# Designing a nanobody against a DUF2442 domain-containing protein

The target is a DUF2442 domain-containing protein from the FCB group.

Target sequence: MASKSPASVVNVETDETHLTVFLKDGRRISVPLEWYPRLYYGTVKERTDWRPFGFKNRAIAWDSLDEHISVEGLLDGRPSSESPQSIQRWLLSRGQKHENGLTV

Starting nanobody, numbered sequentially along its chain: DVQLQESGGGLVQAGGSLRLSCAASGSITRMITVGWWRQAPGKEREFVARIFYGVITTLADSVKGRFTISIDSAENTLALQMNRLKPEDTAVYYCFARRRDEYWGQGTQVTVSS

Modelled complex:
Amino acid sequence: MASKSPASVVNVETDETHLTVFLKDGRRISVPLEWYPRLYYGTVKERTDWRPFGFKNRAIAWDSLDEHISVEGLLDGRPSSESPQSIQRWLLSRGQKHENGLTV
Amino acid sequence: DVQLQESGGGLVQAGGSLRLSCAASGSITRMITVGWWRQAPGKEREFVARIFYGVITTLADSVKGRFTISIDSAENTLALQMNRLKPEDTAVYYCFARRRDEYWGQGTQVTVSS
Repeated sequence: MASKSPASVVNVETDETHLTVFLKDGRRISVPLEWYPRLYYGTVKERTDWRPFGFKNRAIAWDSLDEHISVEGLLDGRPSSESPQSIQRWLLSRGQKHENGLTV
Repeated sequence: DVQLQESGGGLVQAGGSLRLSCAASGSITRMITVGWWRQAPGKEREFVARIFYGVITTLADSVKGRFTISIDSAENTLALQMNRLKPEDTAVYYCFARRRDEYWGQGTQVTVSS
């Protein structure tokens, strides 16, 4: 079992606008939810179904959304770099269609 | 820093069409949001249209069915096609982009005469 670190994830919360990640050393990192389209288009249930992930729990996995976010990425202010085509394929695979959301 | 420059504004009669373009110095397709806002004299700047992550479009109710927003990734430009223009569409139109920071163009005047 990998040892914990000050930047290990101990809790995650989401609301309609923000993702907030709680670290072992007491820091709280809050970023706009829209930075991560799979979270933004995920249901409340899917977003709350998270687990610590990666080396020393320095990342978060949402298995139902197939999304992974590193603490380093959050600290650097890095939004998702997922391509428009990848997001579109993911939305289609969920059986979801949204008005005015698909562009050519 | 991303620089945005609008073009295509001008004077047009009601019922006419106009196509606005926004050139960007950085990759538009890597932005979380790109879009258009407008401001009429004496009014607050208001939302017109946006594209989220290059695939999800939203238009203000007042322009649905008349305006179309698009990205030309090869030219790295954002466009707003405006059809069936009304005098109420008269405003300065601003190109907008956001990733970590917000970027705004200087605006282009659109005037619709009756």

All structures and outcomes here are computed, so a prediction rather than an assay decides how each variant fares.

## 1. Tyr53 to Arg

With Tyr53 to Arg in CDR2, predicted binding comes out weaker than for the template, which is the best design so far and for now the starting nanobody. The tyrosine packs against target Pro37 and Ile87 and hydrogen-bonds to the backbone of Trp35. Arginine yields no reliable pose, perhaps because a flexible, charged chain replaces the ring poorly.

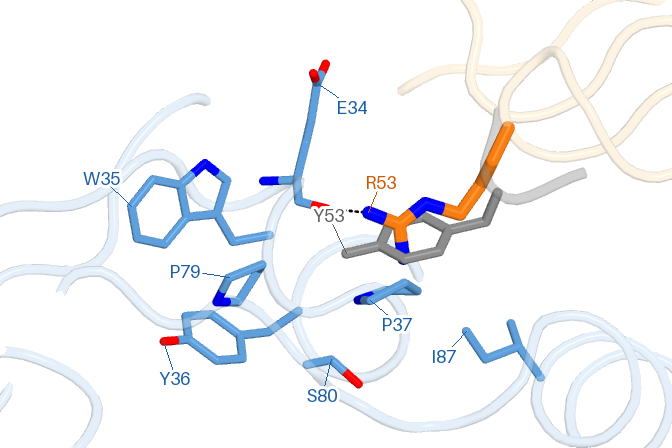
Tyr53 to Arg near target Trp35, Pro37 and Ile87, with the old side chain gray, the new one orange and target residues blue. Throughout, dashed lines are the polar contacts of just the one model drawn; a bond that most other predictions lack is treated as absent in the text.

## 2. Thr33 to Tyr and Ile56 to Leu

This double variant is predicted to be detrimental. Thr33 in CDR1 only grazes target Glu34, while Ile56 in CDR2 rests against target Tyr41. The variant cannot be placed with confidence, and neither mutation can be blamed individually.

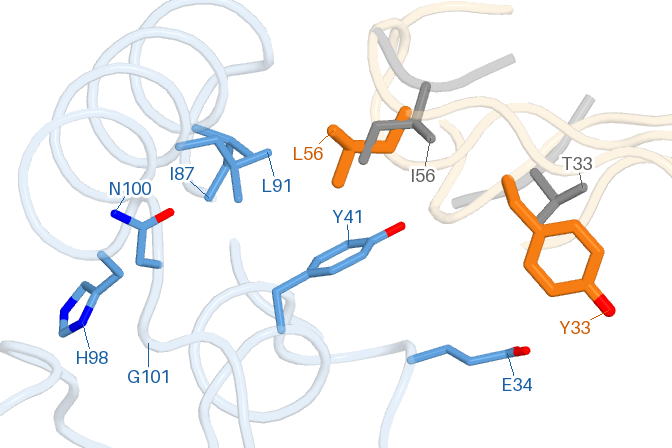
Thr33 to Tyr and Ile56 to Leu near target Glu34, Tyr41 and Leu91.

## 3. Arg100 to Leu

Predicted affinity falls after Arg100 to Leu. This CDR3 arginine lies against target Trp35, Gly77 and Pro79 and hydrogen-bonds to the backbone of Asp76. Leucine has no side-chain donor for such a bond, which may explain why its pose is uncertain.

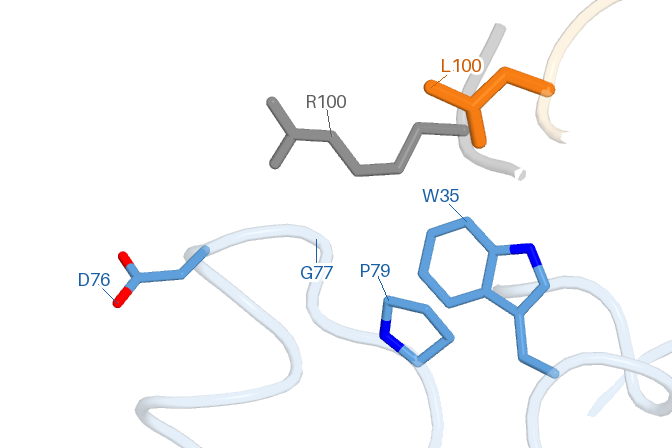
Arg100 to Leu near target Trp35, Asp76, Gly77 and Pro79.

## 4. Phe52 to Ile

Phe52 to Ile in CDR2 weakens predicted binding. The phenylalanine sits against Glu34, Tyr40 and Tyr41, all helical residues of the target. Isoleucine is hydrophobic too, but gives no dependable pose, suggesting that a flat ring matters here.

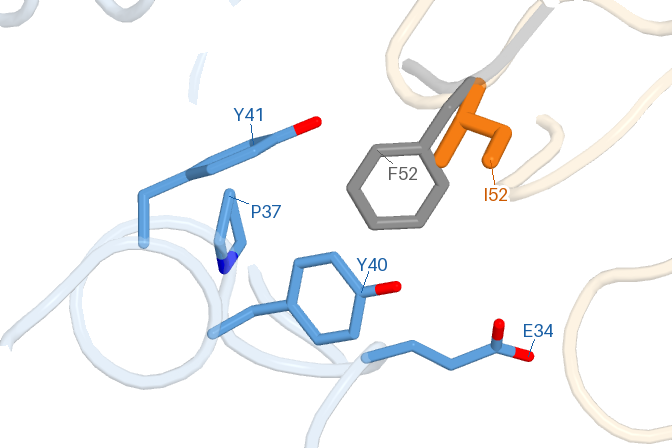
Phe52 to Ile, laid onto the template's pose, near target Glu34, Tyr40 and Tyr41.

## 5. Arg100 to Tyr

With Arg100 to Tyr, computed binding is weaker than the template's, and no convincing pose emerges. Tyrosine can donate a hydrogen bond, but its rigid ring may be unable to follow arginine's path past target Trp35 to the Asp76 backbone.

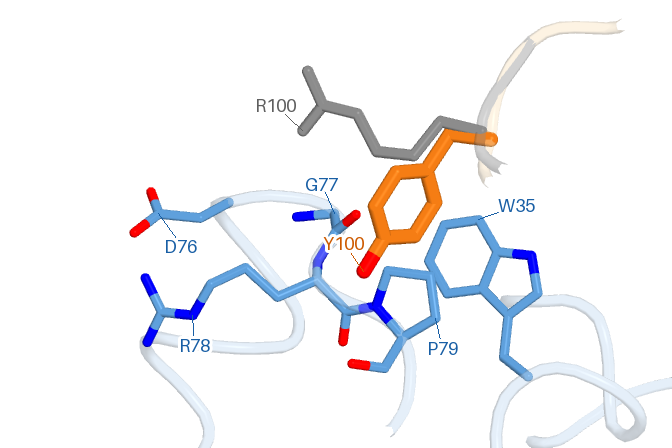
Arg100 to Tyr, laid onto the template's pose, near target Trp35, Asp76 and Pro79.

## 6. Phe52 to Leu

The predicted verdict on Phe52 to Leu is unfavorable. Leucine branches farther from the backbone than isoleucine, yet also leaves the pose unresolved. Aliphatic bulk seems a poor substitute for a ring beside target Tyr40 and Tyr41.

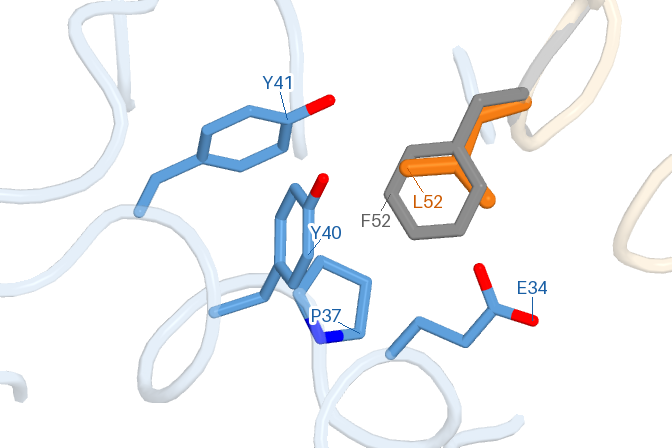
Phe52 to Leu near target Glu34, Pro37, Tyr40 and Tyr41.

## 7. Val55 to His and Ile56 to Val

Modelled affinity is reduced after these two CDR2 mutations. Val55 packs on target Pro84 and makes backbone-to-backbone hydrogen bonds with Leu102 and Thr103, while Ile56 touches Tyr41. The variant has no trustworthy pose. Histidine's polar bulk, valine's shorter reach or both could be responsible.

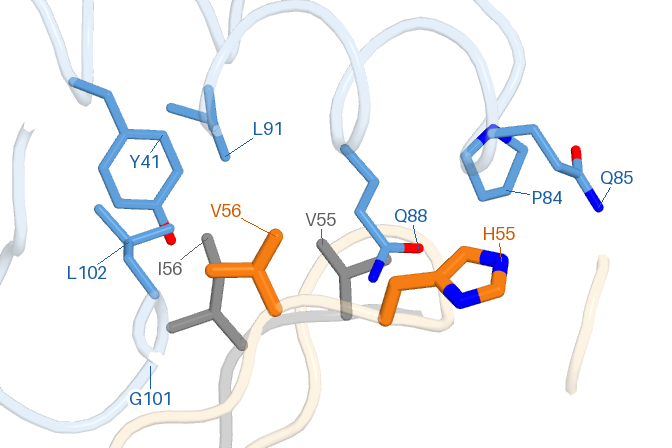
Val55 to His and Ile56 to Val near target Tyr41, Pro84 and Leu102.

## 8. Tyr53 to Phe

Tyr53 to Phe weakens computed binding and leaves the placement uncertain. The ring that meets target Pro37 and Ile87 is retained, and only the hydroxyl goes. That group therefore seems important, probably through the hydrogen bond to the target's Trp35 backbone.

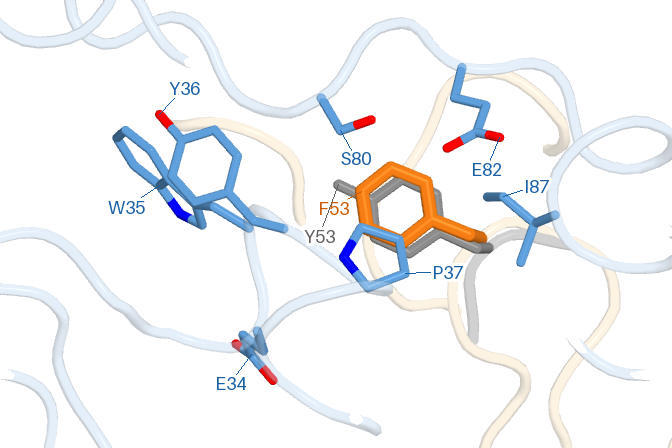
Tyr53 to Phe near target Trp35, Pro37 and Ile87.

## 9. Val55 to Gln and Thr57 to Leu

With this CDR2 pair, predicted binding comes out weaker. Val55 rests on target Pro84, whereas Thr57 merely brushes target Glu99, Asn100, Gly101 and Thr103. No reliable pose results. Polar glutamine may suit the proline less well than valine does, but the two mutations are not separated. The starting nanobody remains the template.

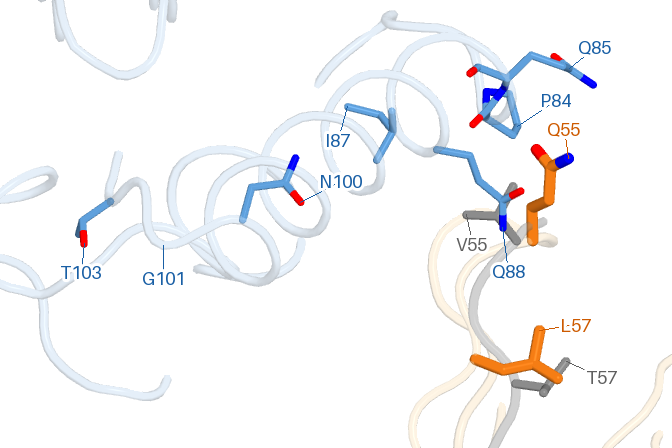
Val55 to Gln and Thr57 to Leu near target Pro84, Asn100 and Thr103.

## 10. Phe52 to Tyr and Ile56 to Leu

This variant is predicted to be strongly beneficial, and it becomes the template. Tyr52 keeps phenylalanine's contacts with target Glu34, Tyr40 and Tyr41, adds Pro37, and hydrogen-bonds to the Glu34 backbone. Leu56 keeps target Tyr41 and also reaches Leu91 and His98.

Elsewhere, the binder's Tyr53 gains packing and a hydrogen bond to the backbone of target Ser80, Val55 picks up target Ile87, and Arg100 loses its bond to target Asp76. This variant alone cannot assign credit to either mutation.

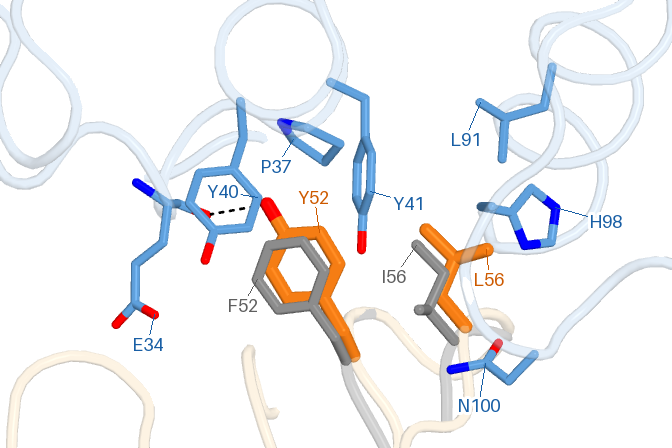
Phe52 to Tyr and Ile56 to Leu near target Glu34, Tyr40, Tyr41 and Leu91.

## 11. Tyr52 to Arg

Predicted affinity drops sharply after Tyr52 to Arg. A positive charge might seem attractive beside target Glu34, but the variant finds no credible pose. Arginine presumably cannot reproduce the ring's fit against target Pro37, Tyr40 and Tyr41.

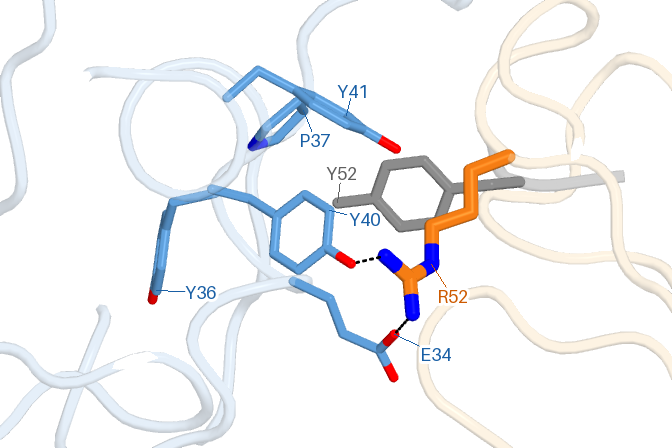
Tyr52 to Arg near target Glu34, Pro37, Tyr40 and Tyr41.

## 12. Tyr52 to Phe

Tyr52 to Phe greatly weakens predicted binding, and the pose becomes unreliable. This reversal keeps Leu56 and removes only a hydroxyl, so leucine alone cannot account for the gain in variant 10. The hydrogen bond to the target's Glu34 backbone is a likely contributor.

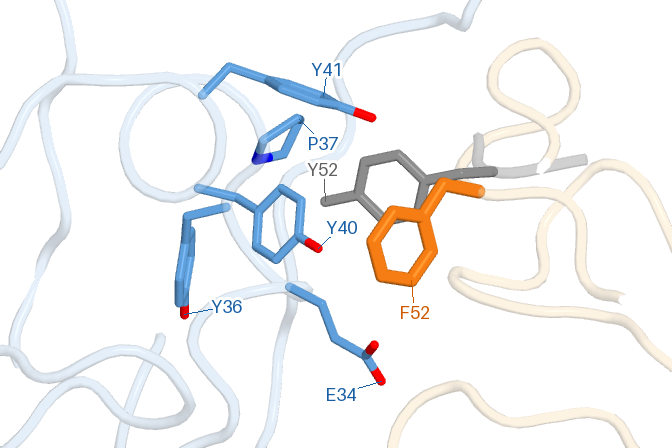
Tyr52 to Phe near target Glu34, Pro37, Tyr40 and Tyr41.

## 13. Leu56 to Ile

With Leu56 to Ile, computed binding comes out stronger, and the mutation is carried forward. Isoleucine holds target Tyr41 and Leu91 but gives up His98, so the contacts do not explain the gain. The new template differs from the start only by Tyr52, which isolates that mutation as the source of the progress so far.

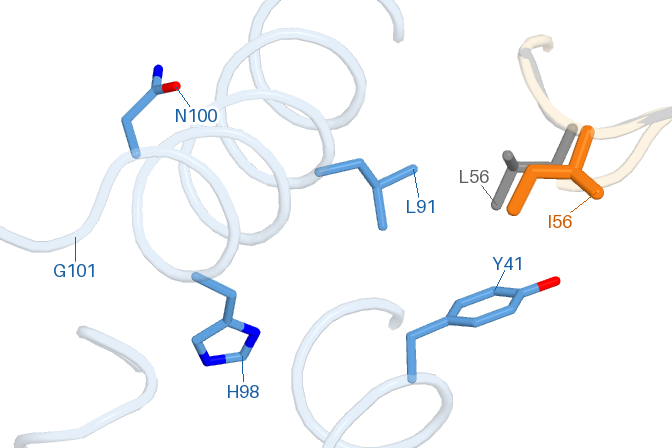
Leu56 to Ile near target Tyr41, Leu91 and His98.

## 14. Tyr53 to Ser

The Tyr53 to Ser variant is predicted to be severely detrimental. In this template, tyrosine packs against target Trp35, Pro37, Ser80 and Ile87 and hydrogen-bonds to the backbones of Trp35 and Ser80. Serine offers a hydroxyl without the ring's reach or surface, and no firm pose forms. Taken with the phenylalanine result, this suggests both parts are needed.

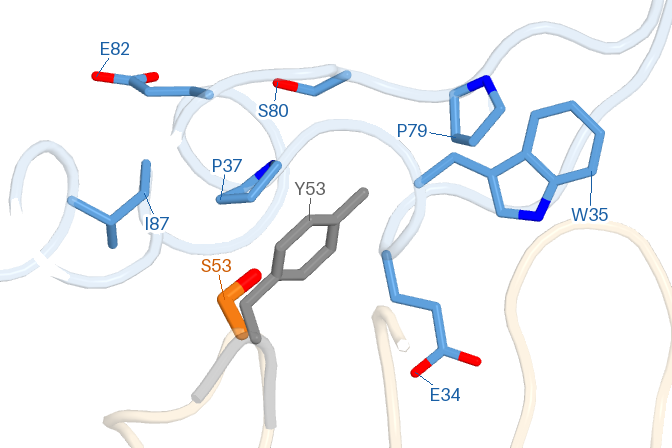
Tyr53 to Ser near target Trp35, Pro37, Ser80 and Ile87.

## 15. Arg100 to Val

Expected affinity is lower after Arg100 to Val. Here arginine packs on target Trp35 and Gly77 and hydrogen-bonds to the backbones of Asp76 and Gly77. Valine settles against Trp35 and Pro79 but makes neither bond. As with leucine and tyrosine, the missing feature appears to be a long, flexible donor.

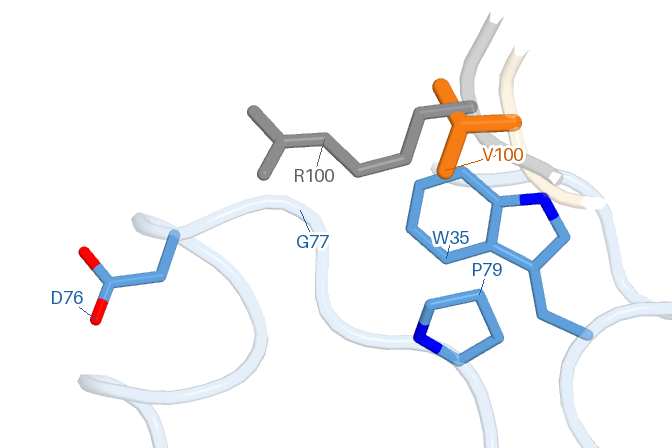
Arg100 to Val near target Trp35, Asp76, Gly77 and Pro79.

## 16. Tyr52 to His

Tyr52 to His strengthens predicted binding, and this variant becomes the template. Histidine still packs against target Glu34, Tyr40 and Tyr41, though no longer Pro37. It exchanges tyrosine's backbone hydrogen bond for bonds to Glu34 and Tyr41. Its ring nitrogens can donate or accept, which plausibly suits these polar neighbors.

The pose also shifts. The binder's Tyr53 leaves target Trp35, hydrogen-bonds to the Glu34 backbone instead, and packs on Glu34 and Tyr41. Ile32 in CDR1 loses target Pro79. Some of the gain may come from this rearrangement.

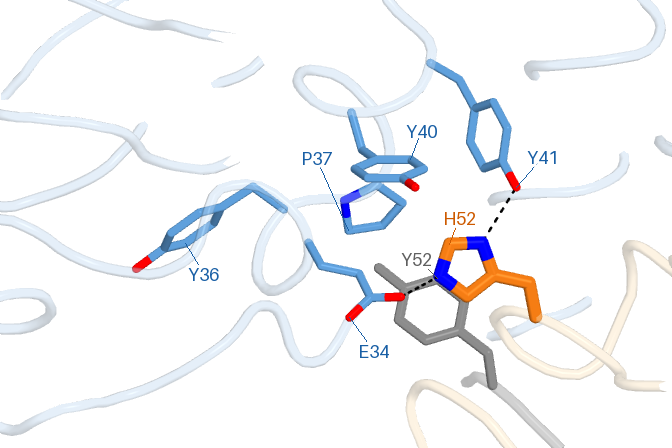
Tyr52 to His near target Glu34, Tyr40 and Tyr41.

## 17. Thr57 to Ile

With Thr57 to Ile, predicted binding is about equal to the template's, and the mutation is not kept. Threonine has no consistent target contact, while isoleucine reaches Val104, the last residue of the target sequence. Packing against a possibly mobile chain end seems to add little.

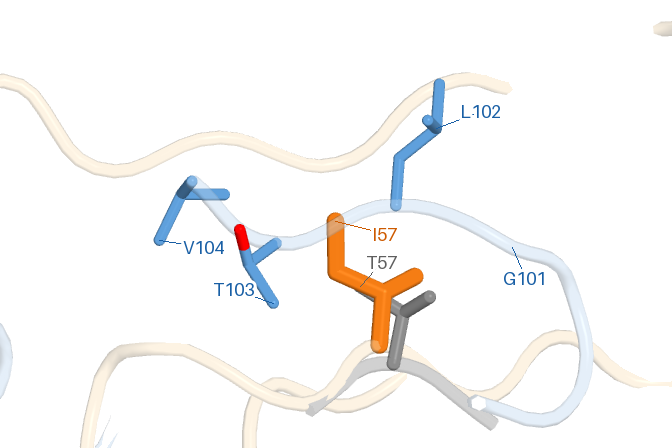
Thr57 to Ile near target Thr103 and Val104.

## 18. Tyr53 to Arg

Tested beside His52, Tyr53 to Arg is predicted to be highly detrimental. Tyrosine now bonds to the target's Glu34 backbone and lies against Glu34, Pro37, Tyr41 and Ile87. Arginine again gives no dependable pose, so the preference for tyrosine appears to survive the shift.

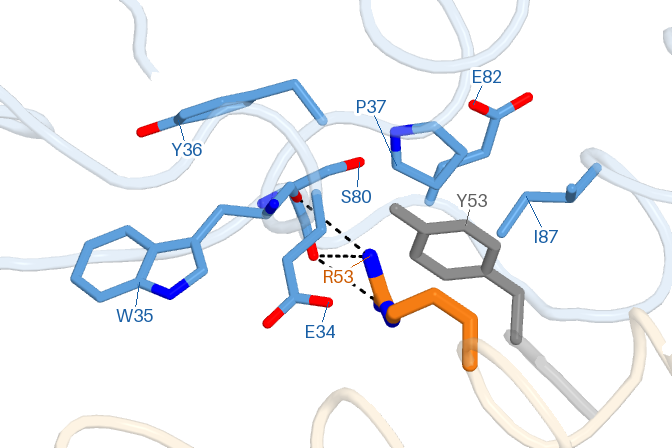
Tyr53 to Arg near target Glu34, Pro37 and Ile87.

## 19. Thr29 to Ser

Computed affinity is essentially unchanged after Thr29 to Ser, and the template stays. Either residue at this CDR1 position only skims target Pro84, so the lost methyl group probably matters little. The binder's Ile56 gains a contact with target His98, without evident benefit.

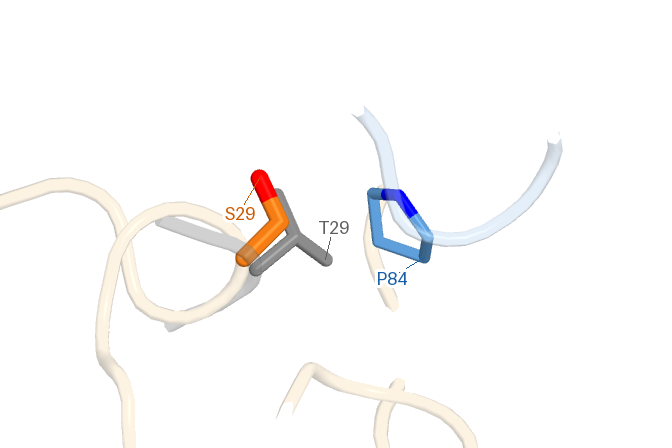
Thr29 to Ser near target Pro84.

## What this target wants from a binder

The best design is variant 16, which differs from the start only by Phe52 to His. It is predicted to bind far better than the starting nanobody, although confidence in its modelled interface is moderate.

Final sequence: DVQLQESGGGLVQAGGSLRLSCAASGSITRMITVGWWRQAPGKEREFVARIHYGVITTLADSVKGRFTISIDSAENTLALQMNRLKPEDTAVYYCFARRRDEYWGQGTQVTVSS

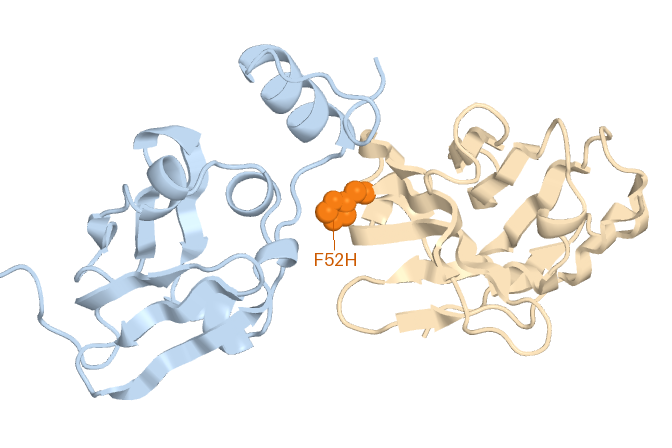
The whole final complex, with the target pale blue, the binder pale orange and the side chain that differs from the start as orange spheres.

The predictions favor two hydrogen-bonding rings in CDR2. At position 52, facing target Glu34, Tyr40 and Tyr41, histidine does best, followed by tyrosine and then phenylalanine. At position 53, tyrosine beats every replacement tried, apparently because it combines packing on target Pro37 and Ile87 with a bond to the target backbone.

Beside these rings, the favored design has branched hydrophobic side chains. Ile56 meets target Tyr41 and Leu91 and is preferred to leucine. Val55 meets target Pro84 and Gln88, though it was only ever changed together with another residue.

In CDR3, the predictions favor arginine at position 100, where it lies along target Trp35 and Pro79 and bonds to the Gly77 backbone. Other modelled contacts remain untested by mutation: Arg98 forms a salt bridge with target Glu34, Arg99 engages target Pro79 and Ser80, and Ile32 in CDR1 packs on target Glu34 and Trp35.

The predictions argue against aliphatic residues or arginine at 52, against removing either the ring or the hydroxyl at 53, and against leucine, valine or tyrosine at 100. The single mutations tried at the peripheral positions 29 and 57 make little difference.